Nanobody recognition of a bacterial AMMECR1 domain-containing protein

The target is a bacterial AMMECR1 domain-containing protein: MLNQEEQQKLLNICKQTVEEYIKNNNILDWQIDDQNLNAHMGAFVSIYNKKELRGCVGMIKPQKPLWQTICDIAIAAATEDNRFISIQKDELIDLTYEINVLSVPKKINNWQDIILGIHGVIIKKGFRSGVFLPGVAADTGWGLEEFLSQLCYQKADLPPDAYKNDPEVEISIFTTQIIK

The starting nanobody, numbered sequentially along its chain, is: DVQLVESGGGLVNPGGSLRLSCAASGRSISDYTIGWFRQAPGKEREFVVAISQNGRTVDAVSLEGRFTISRDNAKNTVYLQINSLRPEDTAVYYCASQDGDYFFIGRHPRFYDYWGQGTLVTVSS

The two are predicted to dock like this:
């Protein structure tokens, strides 16, 4: 869990990294001694322009410190989310940022142990994988079976019932700390 | 750790075709997005094309679809087919792996962790 000061520092790193990259094609380097910001935690960065999504990318199990992961995925959210064109200089003043810091995913044996609204979920079979953050259930109104069916079908390119009927499917859960 | 070795580079005439291979060892390529990059003398390493774990591909728009990537998980190998070769395609070609735990296909070298040593492609002028 990041404390309030660590959360603000991470958000500032995210914002300034995007701004400097877009303005000057420059990648900031940071001097970070904080133990939690150097931990190998996964994260997602979401960028909005006046409440409209402009990019969302993440890394689940990074081999890098959290602050470095945020720098990388912040730039990727701004410029490498294929659903959107790159963020333009004139948009910068209107951007807001949301960071989701992930706990280390834990493999579970029983999909019924998933708690909607608390757990993010990773579904994986071979090279097929998909993830939903905890907030997706609230945003959609789905119950647990519909949530998992949509995760399989929409995100992992698996049959909708794979979470309960395919013994080769791996299910992992995580929690998030939301920073905005 | 995955180890990557490129092969198939060489001298070709303009308009020709070439197929590069990226053979992996140590880990299965099914766990990675594999990308091809190239570096011409005096220039930065640039993105060519990548293929995700799921088989989805992204290519550099400037290359006009002349570069096609495929993967063969059984042979632990990724291929780059280069068609309609031009002198401007002369470069060292690198394959690289992006960790499958990233939830986007990276187009910048910063998102790739393991790199081959490269194979030289020369297009005569």
């Amino acid at each position: 869990m990041l404390n309030q000061e660590e959360q603000q520092k991470l958000l500032n790193i995210c914002k300034q990294t995007v701004e400097e990259y877009i303005k000057n094609n420059n990648i900031l380097d940071w001097q970070i001694d904080d133990q939690n910001l150097n931990a190998h935690m996964g994260a997602f960065v979401s960028i909005y322009n006046k409440k409209e999504l402009r990019g969302c990318v993440g890394m689940i199990k990074p081999q890098k410190p959290l602050w470095q992961t945020i720098c990388d995925i912040a730039i990727a959210a701004a410029t490498e989310d294929n659903r959107f064109i790159s963020i333009q200089k004139d948009e910068l003043i209107d951007l807001t940022y949301e960071i989701n810091v992930l706990s280390v995913p834990k493999k579970i044996n029983n999909w019924q142990d998933i708690i909607l609204g608390i757990h993010g979920v990773i579904i994986k079979k071979g090279f097929r994988s998909g993830v939903f953050l905890p907030g997706v259930a609230a945003d959609t109104g789905w119950g647990l079976e519909e949530f998992l069916s949509q995760l399989c079908y929409q995100k992992a390119d698996l049959p909708p019932d794979a979470y309960k009927n395919d013994p080769e499917v791996e299910i992992s859960i995580f929690t998030t700390q939301i920073i905005k | 750790d995955v180890q990557l070795v490129e092969s198939g580079g060489g001298l070709v005439n303009p308009g020709g075709s070439l197929r590069l291979s990226c053979a992996a060892s140590g880990r299965s390529i099914s766990d990675y997005t594999i990308g091809w990059f190239r570096q011409a003398p005096g220039k930065e390493r640039e993105f060519v094309v990548a293929i995700s774990q799921n088989g989805r591909t992204v290519d550099a728009v400037s290359l006009e679809g002349r570069f096609t990537i495929s993967r063969d998980n059984a042979k632990n190998t990724v291929y780059l087919q280069i068609n309609s070769l031009r002198p401007e395609d002369t470069a060292v070609y690198y394959c690289a792996s992006q960790d499958g735990d990233y939830f986007f296909i990276g187009r910048h070298p910063r998102f790739y962790d393991y790199w081959g040593q490269g194979t030289l492609v020369t297009v005569s002028s």

All structures and outcomes here come from computation rather than measurement, and real binding may differ.

The first variant combines p.Ser30Tyr in the binder's CDR1 loop with p.Tyr102Arg, p.Ile105Asn and p.Arg107His in CDR3, and predicted binding to the target gets worse. Neither it nor the starting design settles into a reliable position on the target, so there are no contacts to compare and no single edit can be blamed. The starting design remains the parent, the design on which the next variant is built.

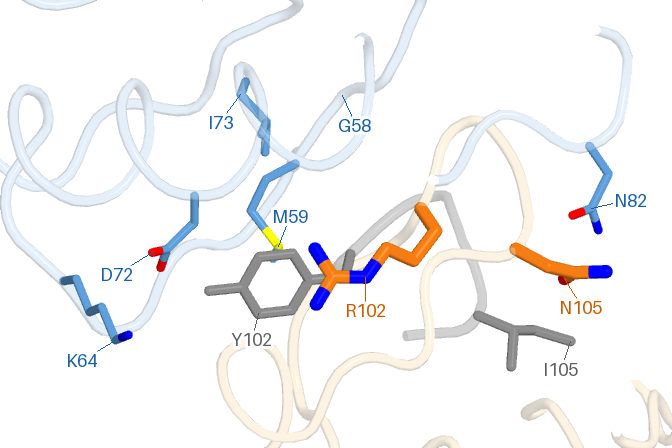
The binder's p.Tyr102Arg and p.Ile105Asn are shown with target Met59, Asp72, Ile73 and Asn82, with old side chains in gray, new ones in orange and target residues in blue. The close-ups each come from a single predicted structure, whose polar contacts are dashed; only those that persist from model to model count as bonds in the text.

On the next prediction, p.Gly106Arg in CDR3 would make binding weaker. The edit puts a long, positively charged side chain where there was none and restricts the backbone. The binder's placement is uncertain both before and after, so contacts offer no explanation. Gly106 stays.

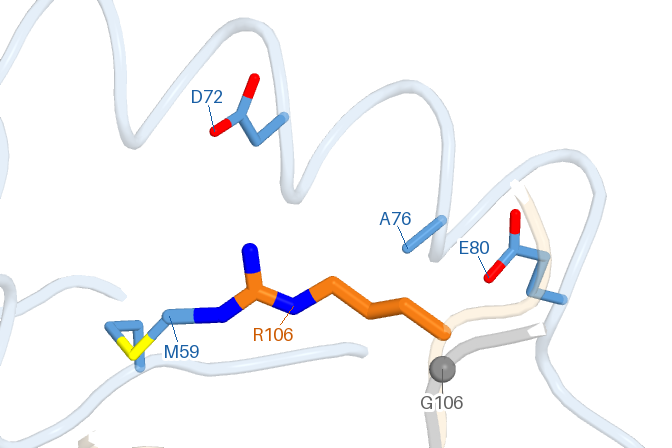
The binder's p.Gly106Arg is shown with target Met59, Asp72, Ala76 and Glu80.

After p.Asn54Gly in CDR2 and p.Phe103Pro, p.Phe104Trp and p.Phe111Tyr in CDR3, the binder is expected to bind more loosely. These edits alter both backbone freedom and aromatic bulk, but still no dependable complex emerges, and their effects cannot be separated. None is kept.

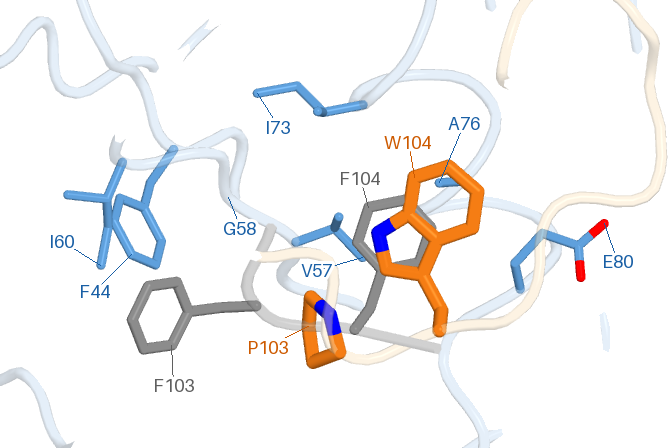
The binder's p.Phe103Pro and p.Phe104Trp are shown with target Phe44, Val57, Gly58, Ala76 and Glu80.

When it comes to p.Phe103Asp in CDR3, predicted binding gets far better. The nanobody now takes up a well-defined position. Its Asp103 rests against the target's strand residues Phe44, Val57 and Gly58, pairs backbone to backbone with Gly58, and also hydrogen-bonds through its side chain to the Gly58 backbone.

The exposed edge of a strand offers polar backbone groups to any loop that can approach closely. A short, polar side chain plausibly suits that approach better than a phenylalanine ring does. This variant becomes the parent.

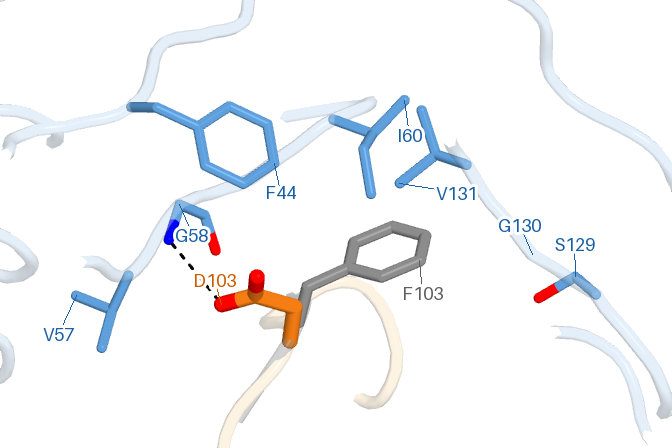
The binder's p.Phe103Asp is shown with target Phe44, Val57, Gly58 and Val131.

On this prediction, p.Asp31Tyr in CDR1 would make binding stronger. Neither the aspartate nor the tyrosine holds a steady contact with the target, so the site itself does not explain the gain. Elsewhere, the binder's Arg107 acquires a hydrogen bond to target Asn82, which suggests an indirect effect on how the loops sit. Tyr31 is carried forward.

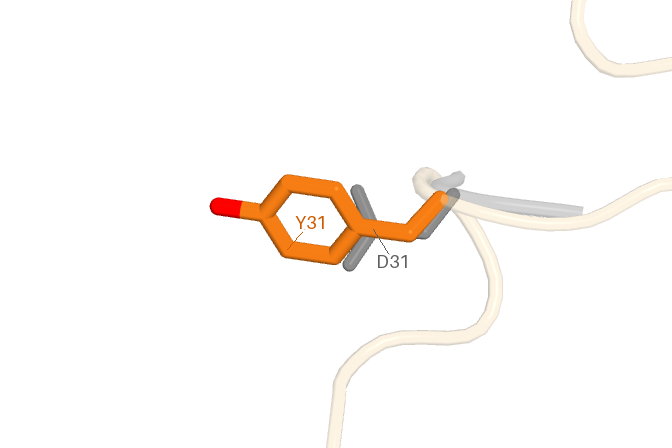
The binder's p.Asp31Tyr is shown with no target residue close enough to be drawn.

After p.His108Asn in CDR3, the binder is expected to bind about as before. Histidine and asparagine both merely graze the target's Tyr21 and Glu80. Exchanging polar side chains at the rim of an interface often matters little, presumably because both stay mostly in water. The parent keeps His108.

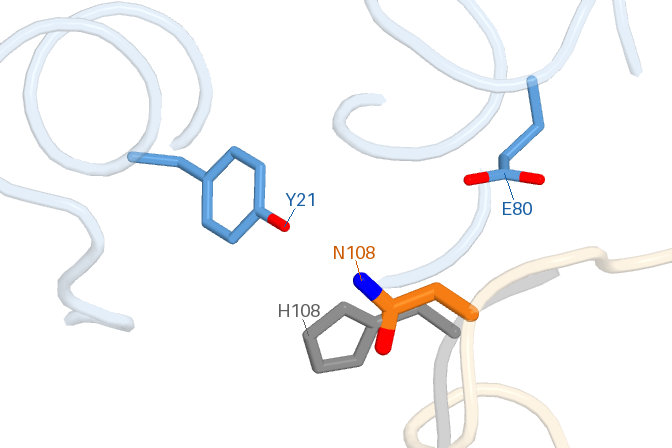
The binder's p.His108Asn is shown with target Tyr21 and Glu80.

With p.Asp101Lys, p.Arg107Asn, p.Arg110Lys and p.Asp113Gly together in CDR3, predicted binding gets far worse. The complex loses its defined arrangement. In the parent, binder Asp101 lies against target Met59 and Lys61 and pairs its backbone with Ile60. Binder Arg107 forms a salt bridge with target Glu80 and hydrogen bonds to Glu80, Asn82 and the Thr79 backbone. Binder Arg110 leans on target Tyr21 and Ile27 and hydrogen-bonds to Tyr21, while binder Asp113 has no lasting contact.

A lysine at position 101 could be repelled by target Lys61, and an asparagine at 107 has neither the reach nor the charge of arginine. Either could contribute, but the variant does not distinguish them. The parent is unchanged.

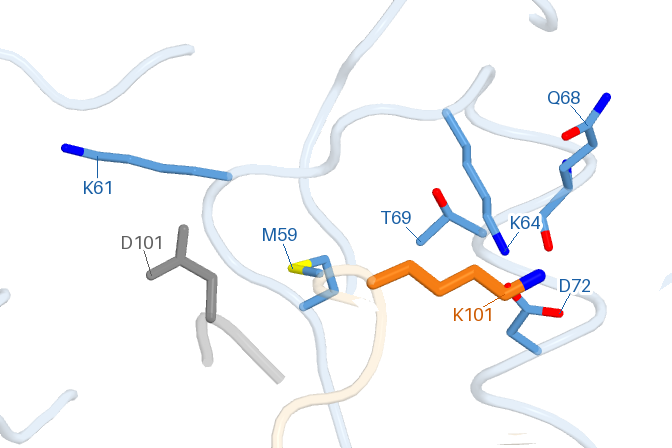
The binder's p.Asp101Lys is shown with target Met59, Lys61, Lys64 and Asp72, with the variant laid onto the parent's pose.

By the next prediction, p.Tyr102Phe, p.Asp103Tyr, p.Gly106Ser and p.Arg107Pro, all in CDR3, would make binding far weaker. Again the binder can no longer be placed with confidence. The parent's Tyr102 sits against target Met59 and Ile73 and hydrogen-bonds to Asp72, and its Gly106 just brushes target Glu80.

Phenylalanine at 102 lacks the hydroxyl, and tyrosine at 103 brings a ring back beside target Gly58. Proline at 107 gives up both the charge that pairs with target Glu80 and the backbone NH available for hydrogen bonding. The loss belongs to the set as a whole, and all of it is discarded.

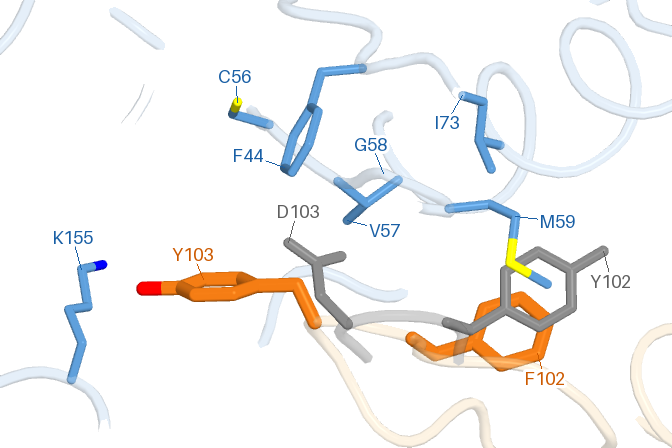
The binder's p.Asp103Tyr and p.Tyr102Phe are shown with target Phe44, Gly58, Met59, Ile73 and Lys155, with the variant laid onto the parent's pose.

After p.Tyr102Thr alone, the binder is predicted to bind far more loosely. No reliable docking survives. Threonine retains a hydroxyl, but it is probably too short to cover the target's hydrophobic Met59 and Ile73 or to reach Asp72 as tyrosine does. Tyr102 stays.

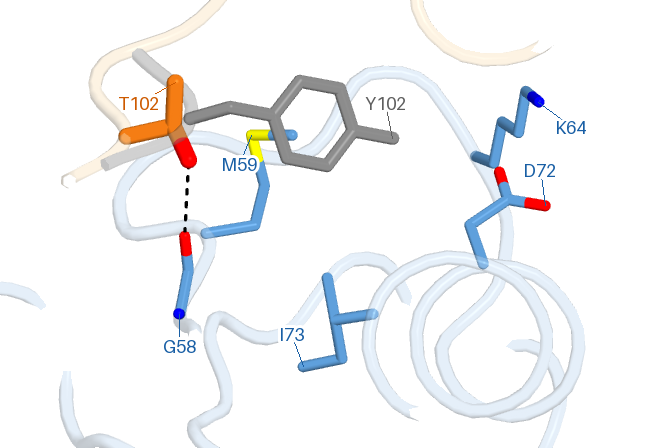
The binder's p.Tyr102Thr is shown with target Met59, Asp72 and Ile73.

As for p.Ile105Tyr in CDR3, modelled binding to the target gets far worse. The parent's Ile105 only skims target Glu80, yet with tyrosine the whole placement becomes uncertain. So light a contact does not account for so large a loss. The larger ring may disturb the shape of the loop, and Ile105 is retained.

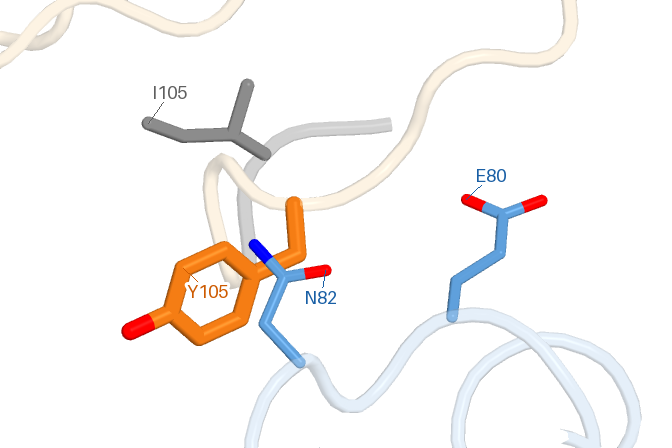
The binder's p.Ile105Tyr is shown with target Glu80 and Asn82.

On this prediction, p.Ser30Gly in CDR1 would make binding stronger. Ser30 has no steady partner, whereas Gly30 comes lightly against the target's loop residue Phe127, and the binder's neighbouring Tyr31 now settles onto that same ring. Glycine may give CDR1 the room or flexibility to bring these aromatic side chains together. This variant is the new parent.

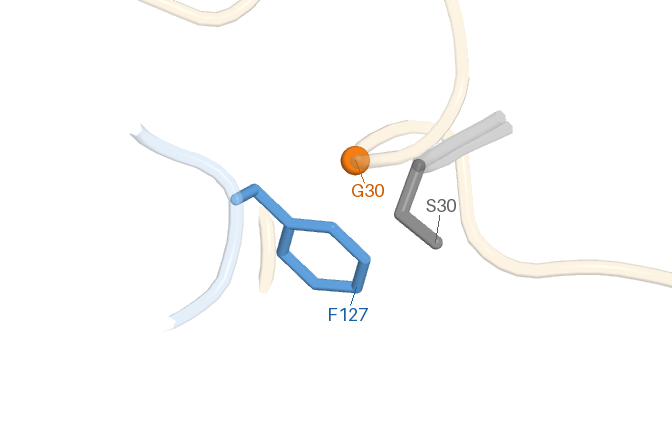
The binder's p.Ser30Gly is shown with target Phe127.

After p.Asp103Tyr, this time alone, the binder is predicted to bind more loosely. In the current parent, Asp103 lies against target Phe44 and Gly58. Tyr103 preserves the backbone pairing with Gly58, touches target Phe44, Ile60 and Val131, and adds a hydrogen bond to Ser129.

These contacts look favorable and do not explain the decline. Taken with the starting phenylalanine, the result suggests that this site prefers a small acidic residue to an aromatic one, even when the ring finds partners. Asp103 stays.

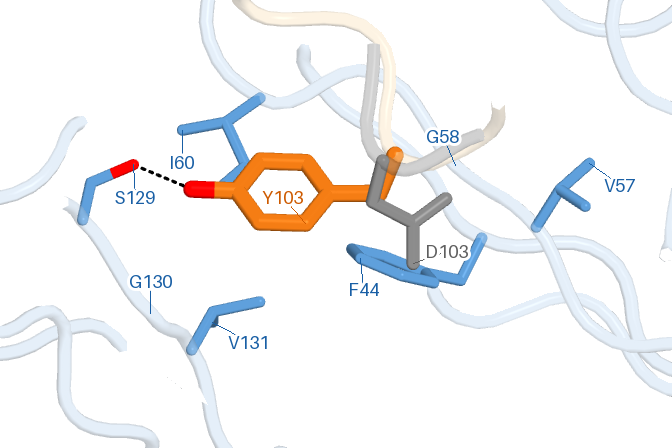
The binder's p.Asp103Tyr is shown with target Phe44, Gly58, Ile60, Ser129 and Val131.

When it comes to p.Tyr102Asn, predicted binding gets far worse. Asn102 still touches target Met59 and finds a hydrogen bond to the Ile60 backbone, but it gives up tyrosine's contact with Ile73. Next door, binder Asp101 loses its contact with Met59 and its backbone pairing with Ile60, and binder Asn54 loses a backbone hydrogen bond to target Arg128.

New contacts from the binder's Ser28 and Gln53 to target Phe127, and from its Arg110 to target Asp72, do not compensate. As with threonine, the likely fault is a side chain too small and polar to span Met59 and Ile73. The parent keeps Tyr102.

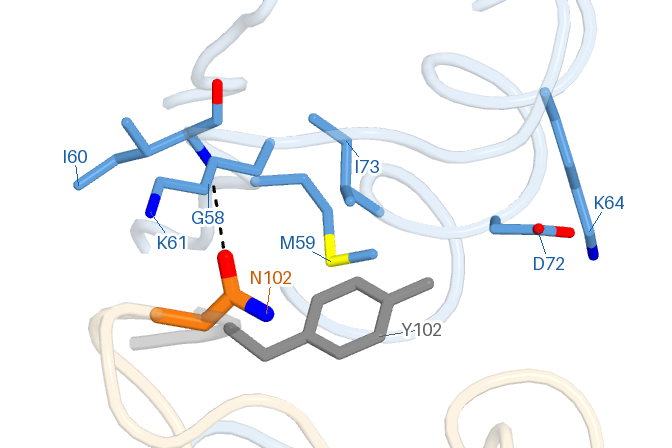
The binder's p.Tyr102Asn is shown with target Met59, Ile60, Asp72 and Ile73.

Modelled again, now on the parent carrying Gly30, p.His108Asn would make binding essentially no different. In place of histidine's faint contacts with target Tyr21 and Glu80, Asn108 makes a backbone hydrogen bond to Glu80. The binder's Ser28 also meets target Phe127, and its Arg56 meets target Lys155. These extra contacts bring no clear predicted benefit, and the edit is not adopted.

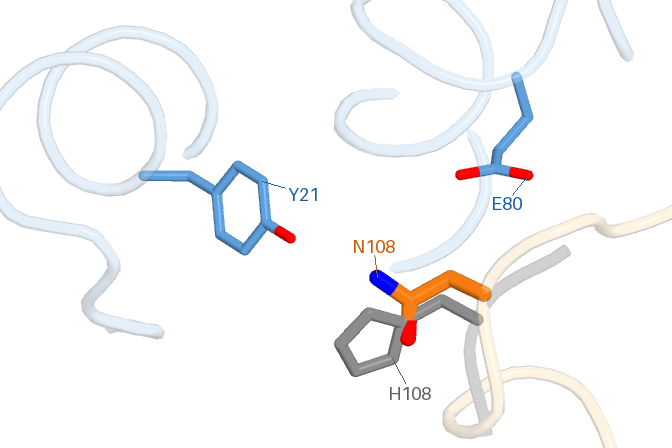
The binder's p.His108Asn is shown with target Tyr21 and Glu80.

After p.Ser52Asn in CDR2 and p.Gly100Ser, p.Asp101Asn and p.His108Asn in CDR3, the binder is expected to bind tighter. Binder positions 52 and 100 have no steady target contact before or after, and 108 still only grazes target Tyr21 and Glu80. Asn101 keeps the aspartate's contacts with target Met59 and Lys61 and the backbone pairing with Ile60, so these do not require a negative charge.

The gains appear at unedited binder residues: Ser28 meets target Phe127, Gln53 hydrogen-bonds to target Ser129, and Asn54 rests on target Asp157. The loops may be seated better, although no single edit can take the credit. All four pass into the new parent.

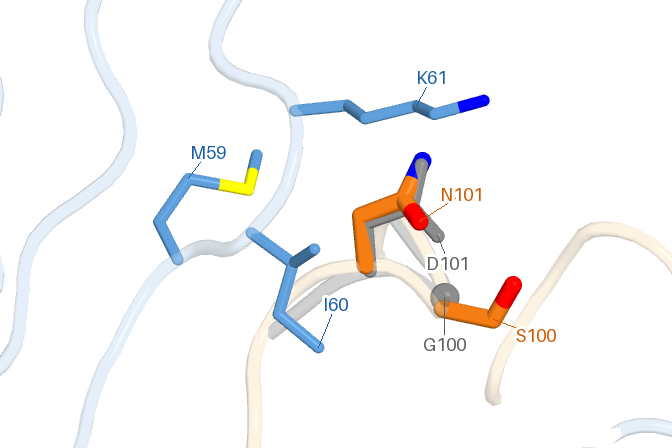
The binder's p.Asp101Asn and p.Gly100Ser are shown with target Met59, Ile60 and Lys61.

With p.Phe104Tyr in CDR3, predicted binding stays about where it was. Either ring lies against the target's Val57, Ala76 and Glu80, so the shared aromatic surface is probably what matters. A hydrogen bond from binder Tyr102 to target Asp72 and a contact from binder Phe111 to target Ile75 appear without a clear advantage. Phe104 stays.

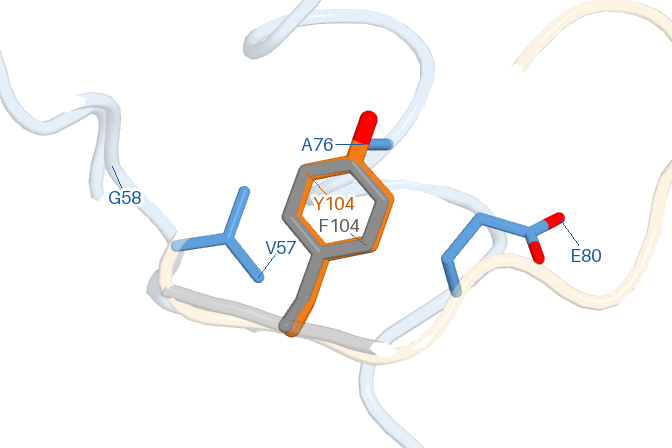
The binder's p.Phe104Tyr is shown with target Val57, Ala76 and Glu80.

The best design overall carries p.Ser30Gly, p.Asp31Tyr, p.Ser52Asn, p.Gly100Ser, p.Asp101Asn, p.Phe103Asp and p.His108Asn. It has a confidently modelled interface and is predicted to bind far better than the starting nanobody.

Its sequence is: DVQLVESGGGLVNPGGSLRLSCAASGRSIGYYTIGWFRQAPGKEREFVVAINQNGRTVDAVSLEGRFTISRDNAKNTVYLQINSLRPEDTAVYYCASQDSNYDFIGRNPRFYDYWGQGTLVTVSS

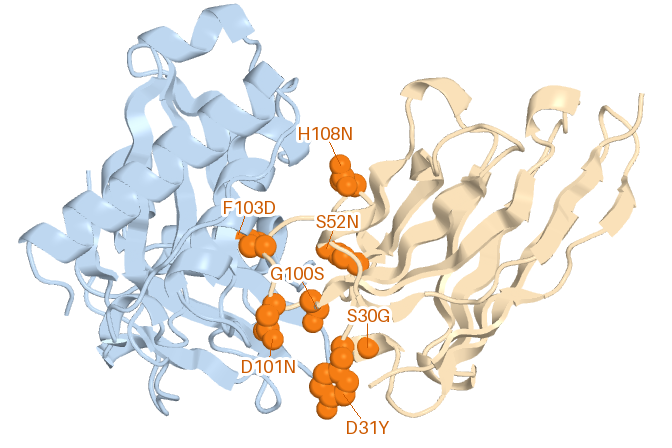
The whole final complex is shown with the target in pale blue, the binder in pale orange and the side chains that differ from the start as orange spheres.

The predictions favor a binder whose CDR3 runs along the target's stretch from Val57 to Lys61, with binder positions 101 and 103 pairing backbone to backbone with Ile60 and Gly58. Asparagine or aspartate serves at 101. Aspartate is preferred at 103, where in the final model it also forms a salt bridge with target Lys155. Between them, position 102 favors tyrosine, covering target Met59 and Ile73. Position 104 accepts phenylalanine or tyrosine over target Val57 and Ala76, while binder Phe111 lies on target Asp72, Ala76 and Glu80. Binder Arg107 supplies a positive charge for Glu80, though it is never edited alone.

Around this core, the predictions favor Gly30 and Tyr31 in CDR1, with the tyrosine against target Phe127. In the modelled CDR2, polar side chains complete the interface: Gln53 hydrogen-bonds to target Ser129, Asn54 to the backbones of target Ser129 and Lys155, and Arg56 forms a salt bridge with target Asp157. Binder position 108 tolerates histidine or asparagine. The predictions disfavor small polar residues at 102, aromatic rings at 103, tyrosine at 105 and, less securely, arginine at 106, along with combined edits that replace Arg107 and other CDR3 contact residues at once.